Student: Which surface of the target, a DUF192 domain-containing protein from Spiribacter sp. 2438, does this 78-residue minibinder cover?

Target: MPEPRGSAVSWRRLKRLTLVSTREPGRSLKVYRARSFQDRLVGLLGTKHPPEANEALMLSPAGSVHTIGMRYPLTLVYLAADWRVLAIHPAIPPGRVIRAPRGAGHCLEMNPAPVWCPTAGEQLQEAMTPP

Starting binder: DEEERRRLREYLEEVLSRGGRPVLLIGILNEEDLARAESVLAFLEREFPGVEVRFYDFRMTEDERVRVLEEFARLRAQ

Predicted starting complex, target first:
Amino acid sequence: MPEPRGSAVSWRRLKRLTLVSTREPGRSLKVYRARSFQDRLVGLLGTKHPPEANEALMLSPAGSVHTIGMRYPLTLVYLAADWRVLAIHPAIPPGRVIRAPRGAGHCLEMNPAPVWCPTAGEQLQEAMTPP
Amino acid sequence: DEEERRRLREYLEEVLSRGGRPVLLIGILNEEDLARAESVLAFLEREFPGVEVRFYDFRMTEDERVRVLEEFARLRAQ
Repeated sequence: MPEPRGSAVSWRRLKRLTLVSTREPGRSLKVYRARSFQDRLVGLLGTKHPPEANEALMLSPAGSVHTIGMRYPLTLVYLAADWRVLAIHPAIPPGRVIRAPRGAGHCLEMNPAPVWCPTAGEQLQEAMTPP
Repeated sequence: DEEERRRLREYLEEVLSRGGRPVLLIGILNEEDLARAESVLAFLEREFPGVEVRFYDFRMTEDERVRVLEEFARLRAQ
């Protein structure tokens, strides 16, 4: 059965983009982008389940990220402004604070066990959408 | 603006509807965020006066940040 729509706090209503691996063809993430101050503030608050294994919520811009009060672990991936992977924090349990690395422009909040996780130093690309 | 506050309002209303006590840690990344944080605080004071708010911002020392996180974690545990 399809999972019911989330509450009105659903972050899946945010604008979406696809980030692809330049190293490993066929690897991609469905990314929901939190840009406004309020969307970055809310993030994944109030949710009971992590993003799906092929999804991410992206904070843009991003600083330090905390998992205090979360109900599940998260994998955190910091990106430079140009989509280069700066740092990976796999399966961070609730109750932690992770400081942004130097040069961070974005942070992906992902499933603790994603189907694919970018590698530090890897360059990602935004998938092109035809006009 | 009101559309940008929608997810925040809905989160707070859900917490309150369950009899919970909403507690927010508001991250302020840079100078641009300062005015937005003040606007959000005014909104909260007007429409959600019982919400506990703590700020985690770029101007703080490491000791101040640790204290804020400890306070936030304590408030969340209540």

Tutor: It covers a target helix bearing Phe37, Leu41 and Val42, the loops around Ser64 and Ile68, and nearby Trp11 and Val97. All structures here are predicted, and binding verdicts are computed from them, not measured.

Student: What about E10A + E14D + G27M + V66D? Binder Glu10 grazes target Ala8 and Val9, Gly27 grazes target Phe37, and the others make no steady contact.

Tutor: This mutant is expected to be a stronger binder and becomes the best design so far. Ala10 rests against target Val9 and Met27 against target Ser64, while neither aspartate finds a steady partner. Methionine may fill space that glycine leaves empty, though no mutation is isolated.

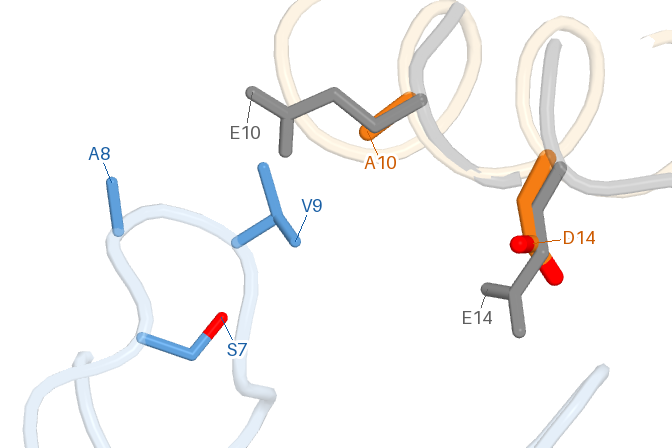
E10A and E14D with target Ser7, Ala8 and Val9, old side chains in gray, new ones in orange and target residues in blue. Dashes in these pictures mark polar contacts in a single prediction; a bond that most other predictions lack is treated as absent in the text.

Student: Building on that, Y11I + L69Y? Binder Tyr11 lies against target Leu45 and Gly46, and Leu69 against target Ile68 and Val97.

Tutor: The modelled interface deteriorates sharply. Ile11 touches target Val42 and Leu45, Tyr69 keeps only target Val97, and the binder shifts. Isoleucine may lack the reach of the ring it replaces.

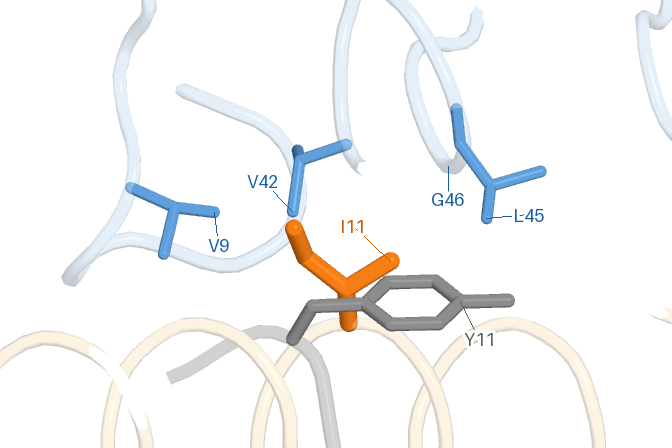
Y11I with target Val9, Val42, Leu45 and Gly46.

Student: And E4W + R5D? On the first helix, binder Glu4 touches target Ser36, and Arg5 target Gln38.

Tutor: It ranks lower. Trp4 moves to target Gln38, short Asp5 loses contact, and binder Leu8 leaves target Val42. New salt bridges elsewhere apparently do not compensate.

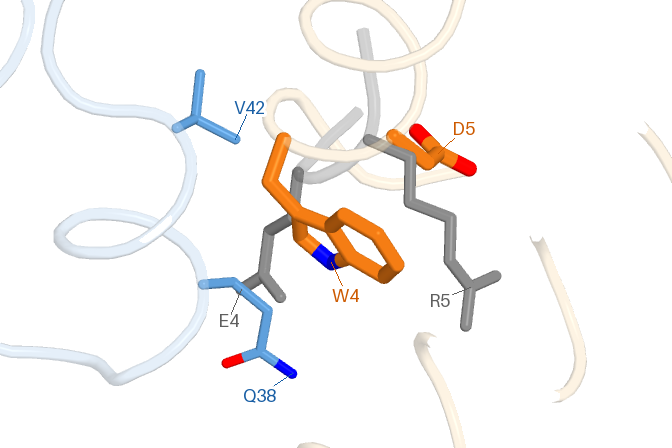
E4W and R5D with target Gln38 and Val42, the old binder laid onto the new pose.

Student: R6K + Y11N + L29I + R36Y? Binder Arg6 brushes target Ala8 and Val9, Tyr11 covers target Leu45 and Gly46, Leu29 meets target Pro61 through Gly63, and Arg36 touches target Phe37 near Arg40.

Tutor: A large predicted loss. Lys6 has no steady partner, Asn11 reaches only target Val42, Ile29 loses target Gly63, and Tyr36 stays on target Phe37. A small polar asparagine probably covers the target's leucine poorly.

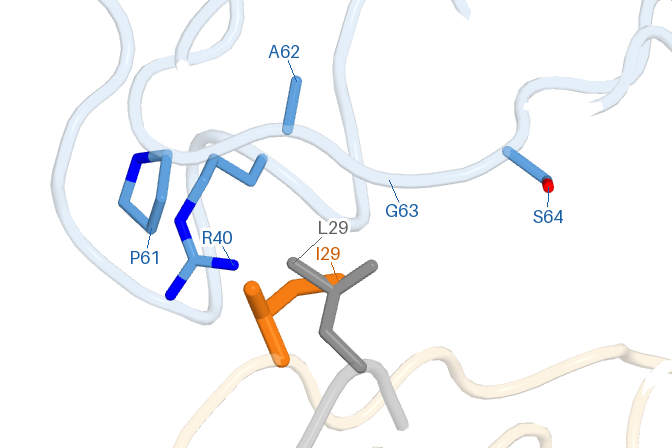
L29I with target Arg40 and Pro61 through Ser64.

Student: What of R7V + A37L? Binder Arg7 touches target Val9, Trp11, Leu14 and Val42, forms a salt bridge with target Asp39, and hydrogen-bonds to the backbone there and at Gly43. Binder Ala37 faces target Phe37.

Tutor: The pair is predicted to destabilize the complex greatly. Val7 retains only target Val42, while Leu37 still meets target Phe37. Valine has neither arginine's long stem nor its charged, hydrogen-bonding tip, which likely explains much of this.

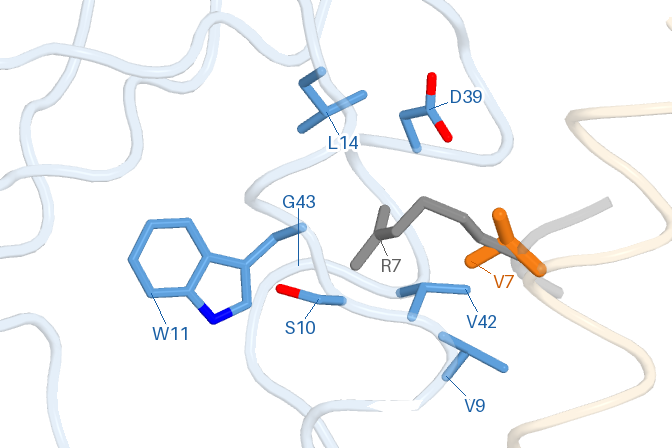
R7V with target Val9, Ser10, Trp11, Leu14, Asp39, Val42 and Gly43.

Student: E4S + I26V + L29T + R76Q? Binder Glu4 meets target Ser36, Ile26 target Phe37 and Leu41, and Leu29 the target's Pro61 loop. Binder Arg76 hydrogen-bonds to the target's Gly69 backbone.

Tutor: This is expected to be a weaker binder. Ser4 hydrogen-bonds to target Ser36 and Val26 keeps both partners, but Thr29 touches only target Gly63 and Gln76 loses its bond. Several side chains shrink together, so the cost may be shared.

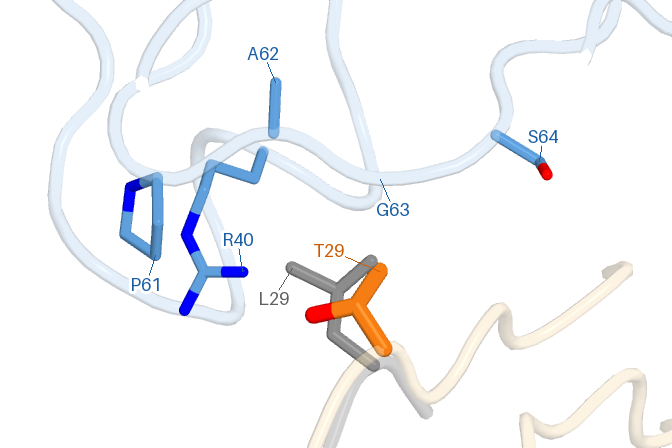
L29T with target Arg40 and Pro61 through Ser64.

Student: E4H + L29E + L69R + F72L? Besides Glu4 on target Ser36 and Leu29 on the target's Pro61 loop, this alters the binder's last helix, where Leu69 meets target Ile68 and Val97, and Phe72 meets target His66 and Ile68.

Tutor: It ranks far lower, and the pose moves. His4 stays on target Ser36 and Glu29 hydrogen-bonds to target Ser64, but Arg69 and Leu72 each keep only target Ile68. Putting charges in place of two packed leucines is plausibly costly.

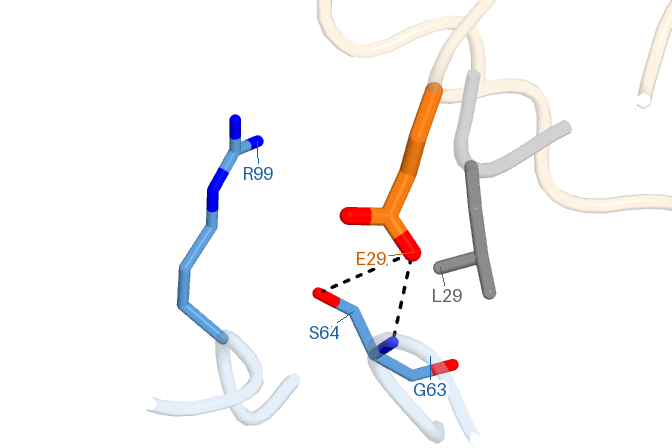
L29E with target Gly63, Ser64 and Arg99, the old binder laid onto the new pose.

Student: I26W + L69E? Binder Ile26, on the first strand, contacts target Phe37 and Leu41, and Leu69 contacts target Ile68 and Val97.

Tutor: The predicted loss is large. Trp26 keeps the same partners and Glu69 gains a salt bridge with target Arg99, but Glu69 loses target Ile68 and binder Phe72 loses target His66. Tryptophan may be too bulky, or a carboxylate unwelcome beside the target's valine.

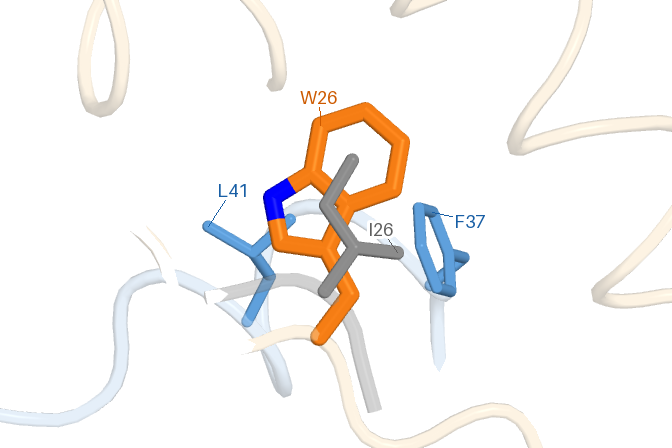
I26W with target Phe37 and Leu41.

Student: E4L + I26F + V40H + R76Y? Binder Glu4 touches target Ser36, Ile26 target Phe37 and Leu41, Val40 target Phe37 and Gln38, and Arg76 target Gly69.

Tutor: The modelled interface deteriorates. Leu4 finds target Gln38 and Val42, Phe26 keeps its partners, His40 loses target Gln38, and Tyr76 lies on target Ile68 and Gly69 without the hydrogen bond. The binder shifts, perhaps because two new rings crowd the target's phenylalanine.

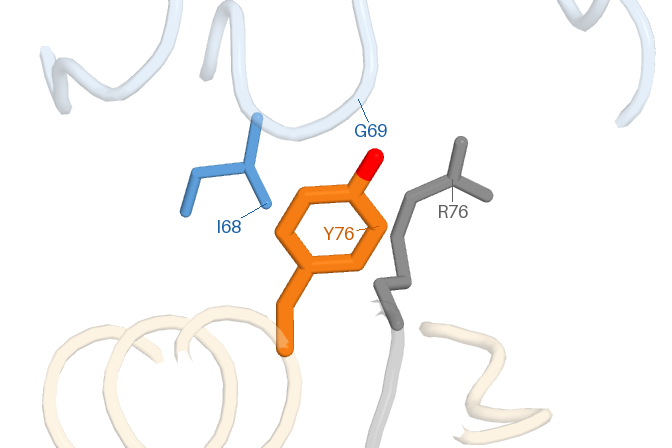
R76Y with target Ile68 and Gly69.

Student: I26M + S39D? Binder Ile26 sits on target Phe37 and Leu41, while Ser39, on the second helix, has no steady partner.

Tutor: These are predicted to stabilize the complex, giving a new best design so far. Met26 keeps both partners, binder Ile28 now joins it on target Phe37, and Asp39 makes no steady contact. A flexible, unbranched methionine may let the strand settle more snugly.

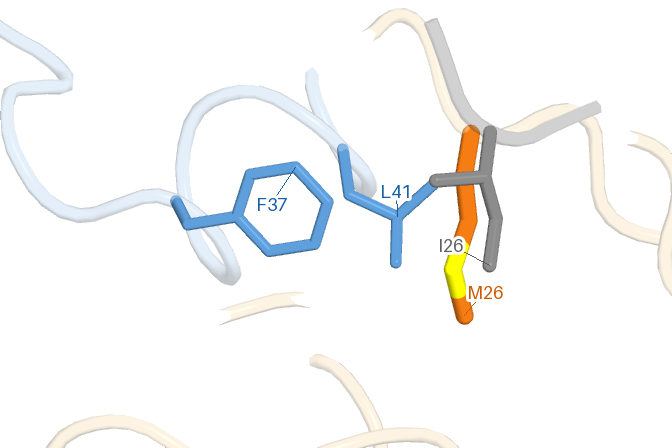
I26M with target Phe37 and Leu41.

Student: From that design, R6A + R76A? Binder Arg6 is near the like-charged target Arg13, and Arg76 bonds to the target's Gly69 backbone.

Tutor: It ranks lower. Ala6 only skims target Val9, and Ala76 target Ile68. Any relief from repulsion seems outweighed by lost contacts, which include binder Leu8 on target Leu41 and the bond from binder Arg7 to the target's Asp39 backbone.

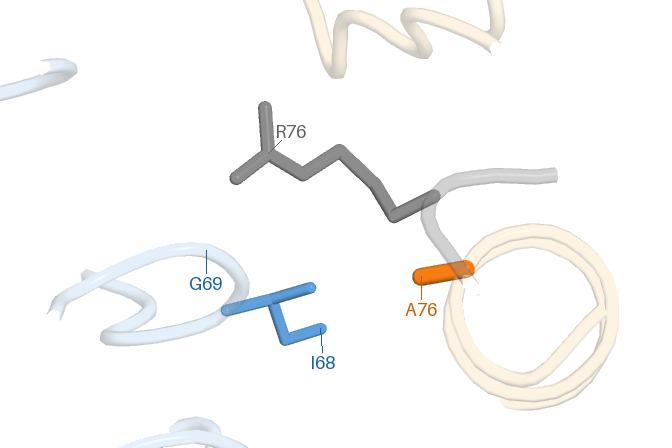
R76A with target Ile68 and Gly69.

Student: D1S + A10L + M27Q + D33A? Binder Asp1 grazes target Gln38, Ala10 now has no steady contact, and Met27 meets target Ser64. Binder Asp33 touches target Phe37 and pairs with target Arg40.

Tutor: This is expected to be a much weaker binder, and its placement is too uncertain to read contacts. Alanine cannot form that salt bridge, which is one possible cause among several.

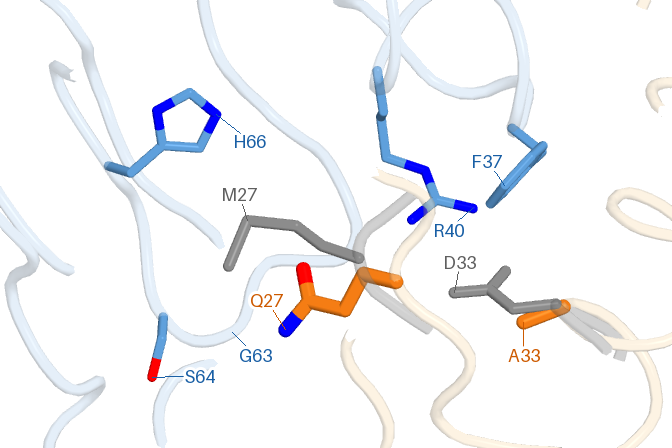
M27Q and D33A with target Phe37, Arg40, Gly63, Ser64 and His66, the mutant laid onto the earlier pose.

Student: R7M + Y56L? Binder Arg7 spans target Trp11, Leu14 and Val42 and bonds to target Asp39 and Gly43. Binder Tyr56, on the second strand, touches target Ser64.

Tutor: A steep predicted loss, with no reliable binding arrangement. Methionine mimics arginine's stem but not its tip. Alongside the valine result, that suggests the polar bonds matter, although losing Tyr56 could contribute.

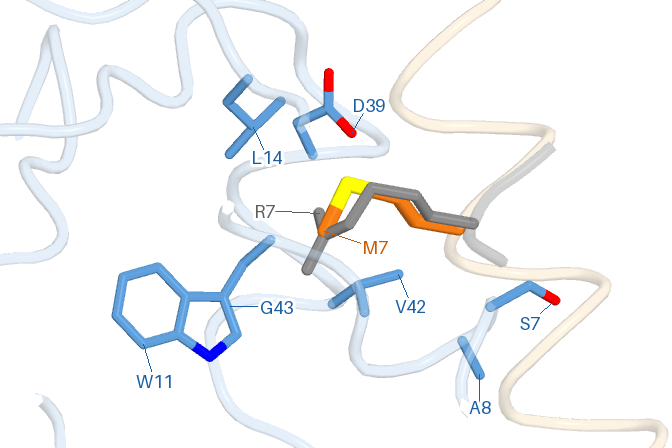
R7M with target Ser7, Ala8, Trp11, Leu14, Asp39, Val42 and Gly43, the mutant laid onto the earlier pose.

Student: A10E + D39S restores two starting residues, where binder Ala10 and Asp39 have no steady contacts. What happens?

Tutor: It ranks about level and is not kept. Glu10 pairs with target Arg13 and Ser39 remains free, while binder Asp66 loses a salt bridge it makes with target Arg99 in the best design so far. This hints that Met26, more than binder Asp39, drives their joint gain.

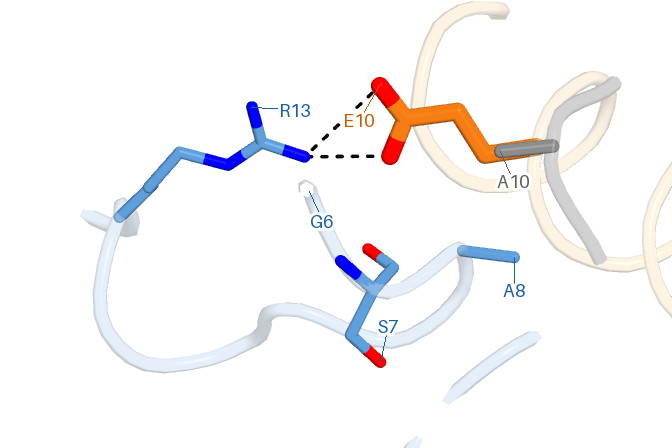
A10E with target Gly6, Ser7, Ala8 and Arg13.

Student: M27G + R36S + L69F + R76P? Binder Met27 meets target Ser64, Arg36 target Phe37, Leu69 target Val97, and Arg76 target Gly69.

Tutor: The mutant is predicted to destabilize the complex. Ser36 stays on target Phe37 and Phe69 reaches target Ser64 and Val97, but Gly27 makes only glancing contact and Pro76 none that lasts. Binder Tyr56 also leaves target Ser64. Lost packing, or proline straining the helix, could be responsible.

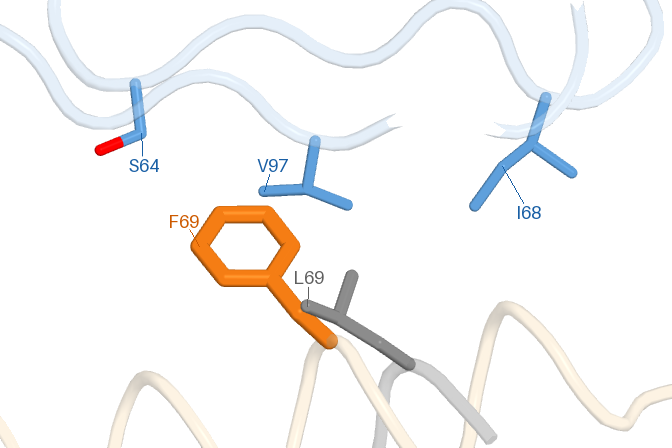
L69F with target Ser64, Ile68 and Val97.

Student: L8G + E13S? Binder Leu8 nestles against target Leu41 and Val42, and Glu13 has no steady partner.

Tutor: It ranks far lower, and no trustworthy pose emerges. Glycine is the likelier cause, since it removes a hydrophobic contact and tends to loosen a helix.

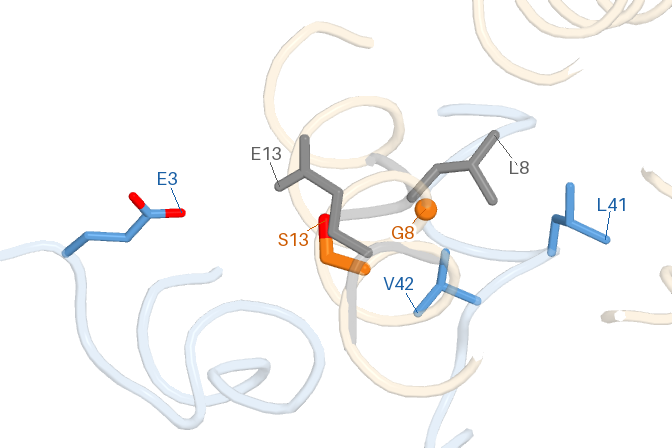
L8G and E13S with target Glu3, Leu41 and Val42, the mutant laid onto the earlier pose.

Student: L29A + R76L? Binder Leu29 lies on target Pro61 and Ala62, and Arg76 bonds to the target's Gly69 backbone.

Tutor: The modelled interface holds about steady, so the best design so far stays. Ala29 just brushes target Gly63, Leu76 rests on target Ile68, and binder Met27 adds target Val65 and His66. New packing may offset the losses, so neither old residue looks indispensable, nor alone explains the earlier setbacks.

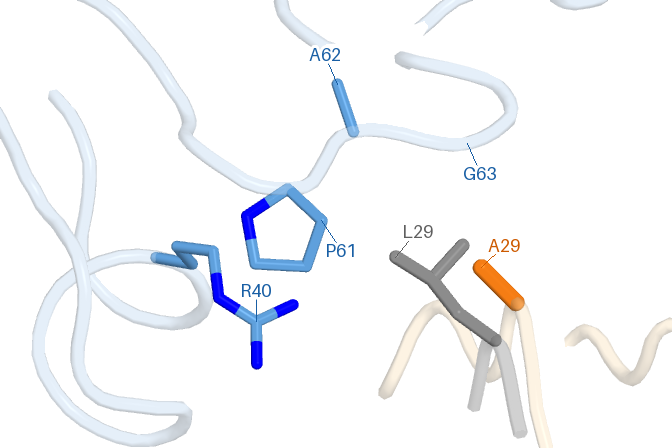
L29A with target Arg40, Pro61, Ala62 and Gly63.

Student: D1N + R6K + M27D + D33Q? Binder Asp1 skims target Gln38, Arg6 is near target Arg13, Met27 touches target Ser64, and Asp33 meets target Phe37 and Arg40.

Tutor: A much weaker binder is expected, with no dependable placement. Again binder position 27 turns polar as position 33 loses its charge, so either or both may be responsible.

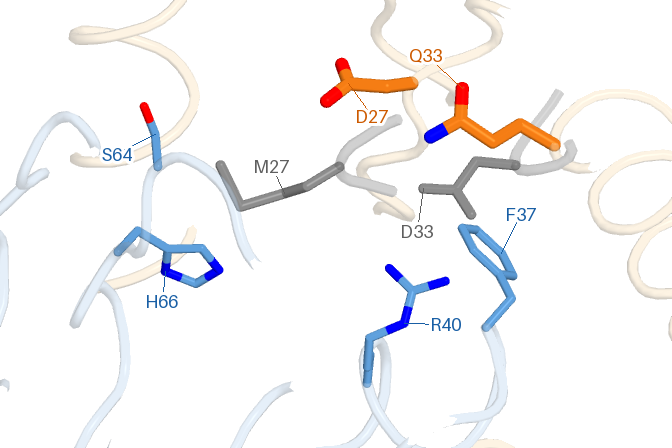
M27D and D33Q with target Phe37, Arg40, Ser64 and His66, the mutant laid onto the earlier pose.

Student: And Y56E + L69A? Binder Tyr56 rests on target Ser64, and Leu69 on target Val97.

Tutor: The modelled interface deteriorates severely. Neither new residue holds a steady contact, and binder Arg76 loses its bond to target Gly69. Removing both side chains probably leaves this flank poorly supported.

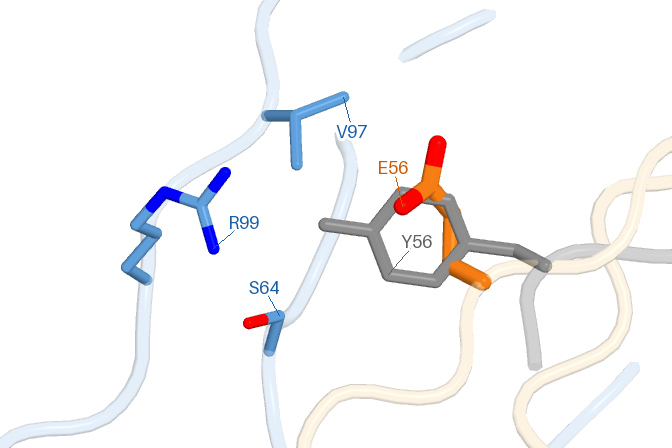
Y56E with target Ser64, Val97 and Arg99.

Student: Which design comes out best overall?

Tutor: The one carrying E10A + E14D + I26M + G27M + S39D + V66D. It ranks higher than the start, and its interface is predicted with confidence.

Final binder: DEEERRRLRAYLEDVLSRGGRPVLLMMILNEEDLARAEDVLAFLEREFPGVEVRFYDFRMTEDERDRVLEEFARLRAQ

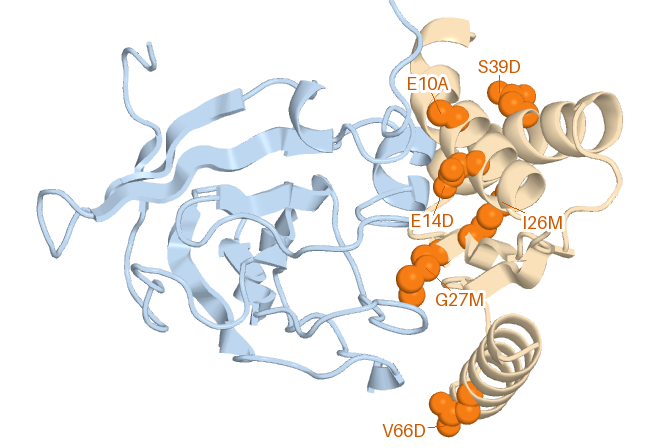
The whole final complex, target in pale blue and binder in pale orange, with side chains that differ from the start as orange spheres.

Student: So what does this target want from a binder?

Tutor: Mutations always come in groups here, so individual assignments are inferences. On the binder's first helix, the predictions favor Arg7 bonding to target Asp39 and Gly43, with Leu8 and Tyr11 covering target Leu41, Val42 and Leu45. They favor flexible, nonpolar Met26 against target Phe37 and Leu41, Met27 and Tyr56 beside target Ser64, and acidic Asp33 opposite target Arg40. On the last helix, they favor Leu69 on target Val97 and Phe72 on target His66 and Ile68. Binder positions 10, 29, 39 and 76 allow some variation.

They argue against removing the charge at binder position 7 or 33, shrinking 8, 11 or 56, placing a ring at 26, or making 27 polar. Every mutant replacing Leu69, whether with a larger, smaller or charged residue, ranks lower. New salt bridges are not predicted to make up for disturbed packing.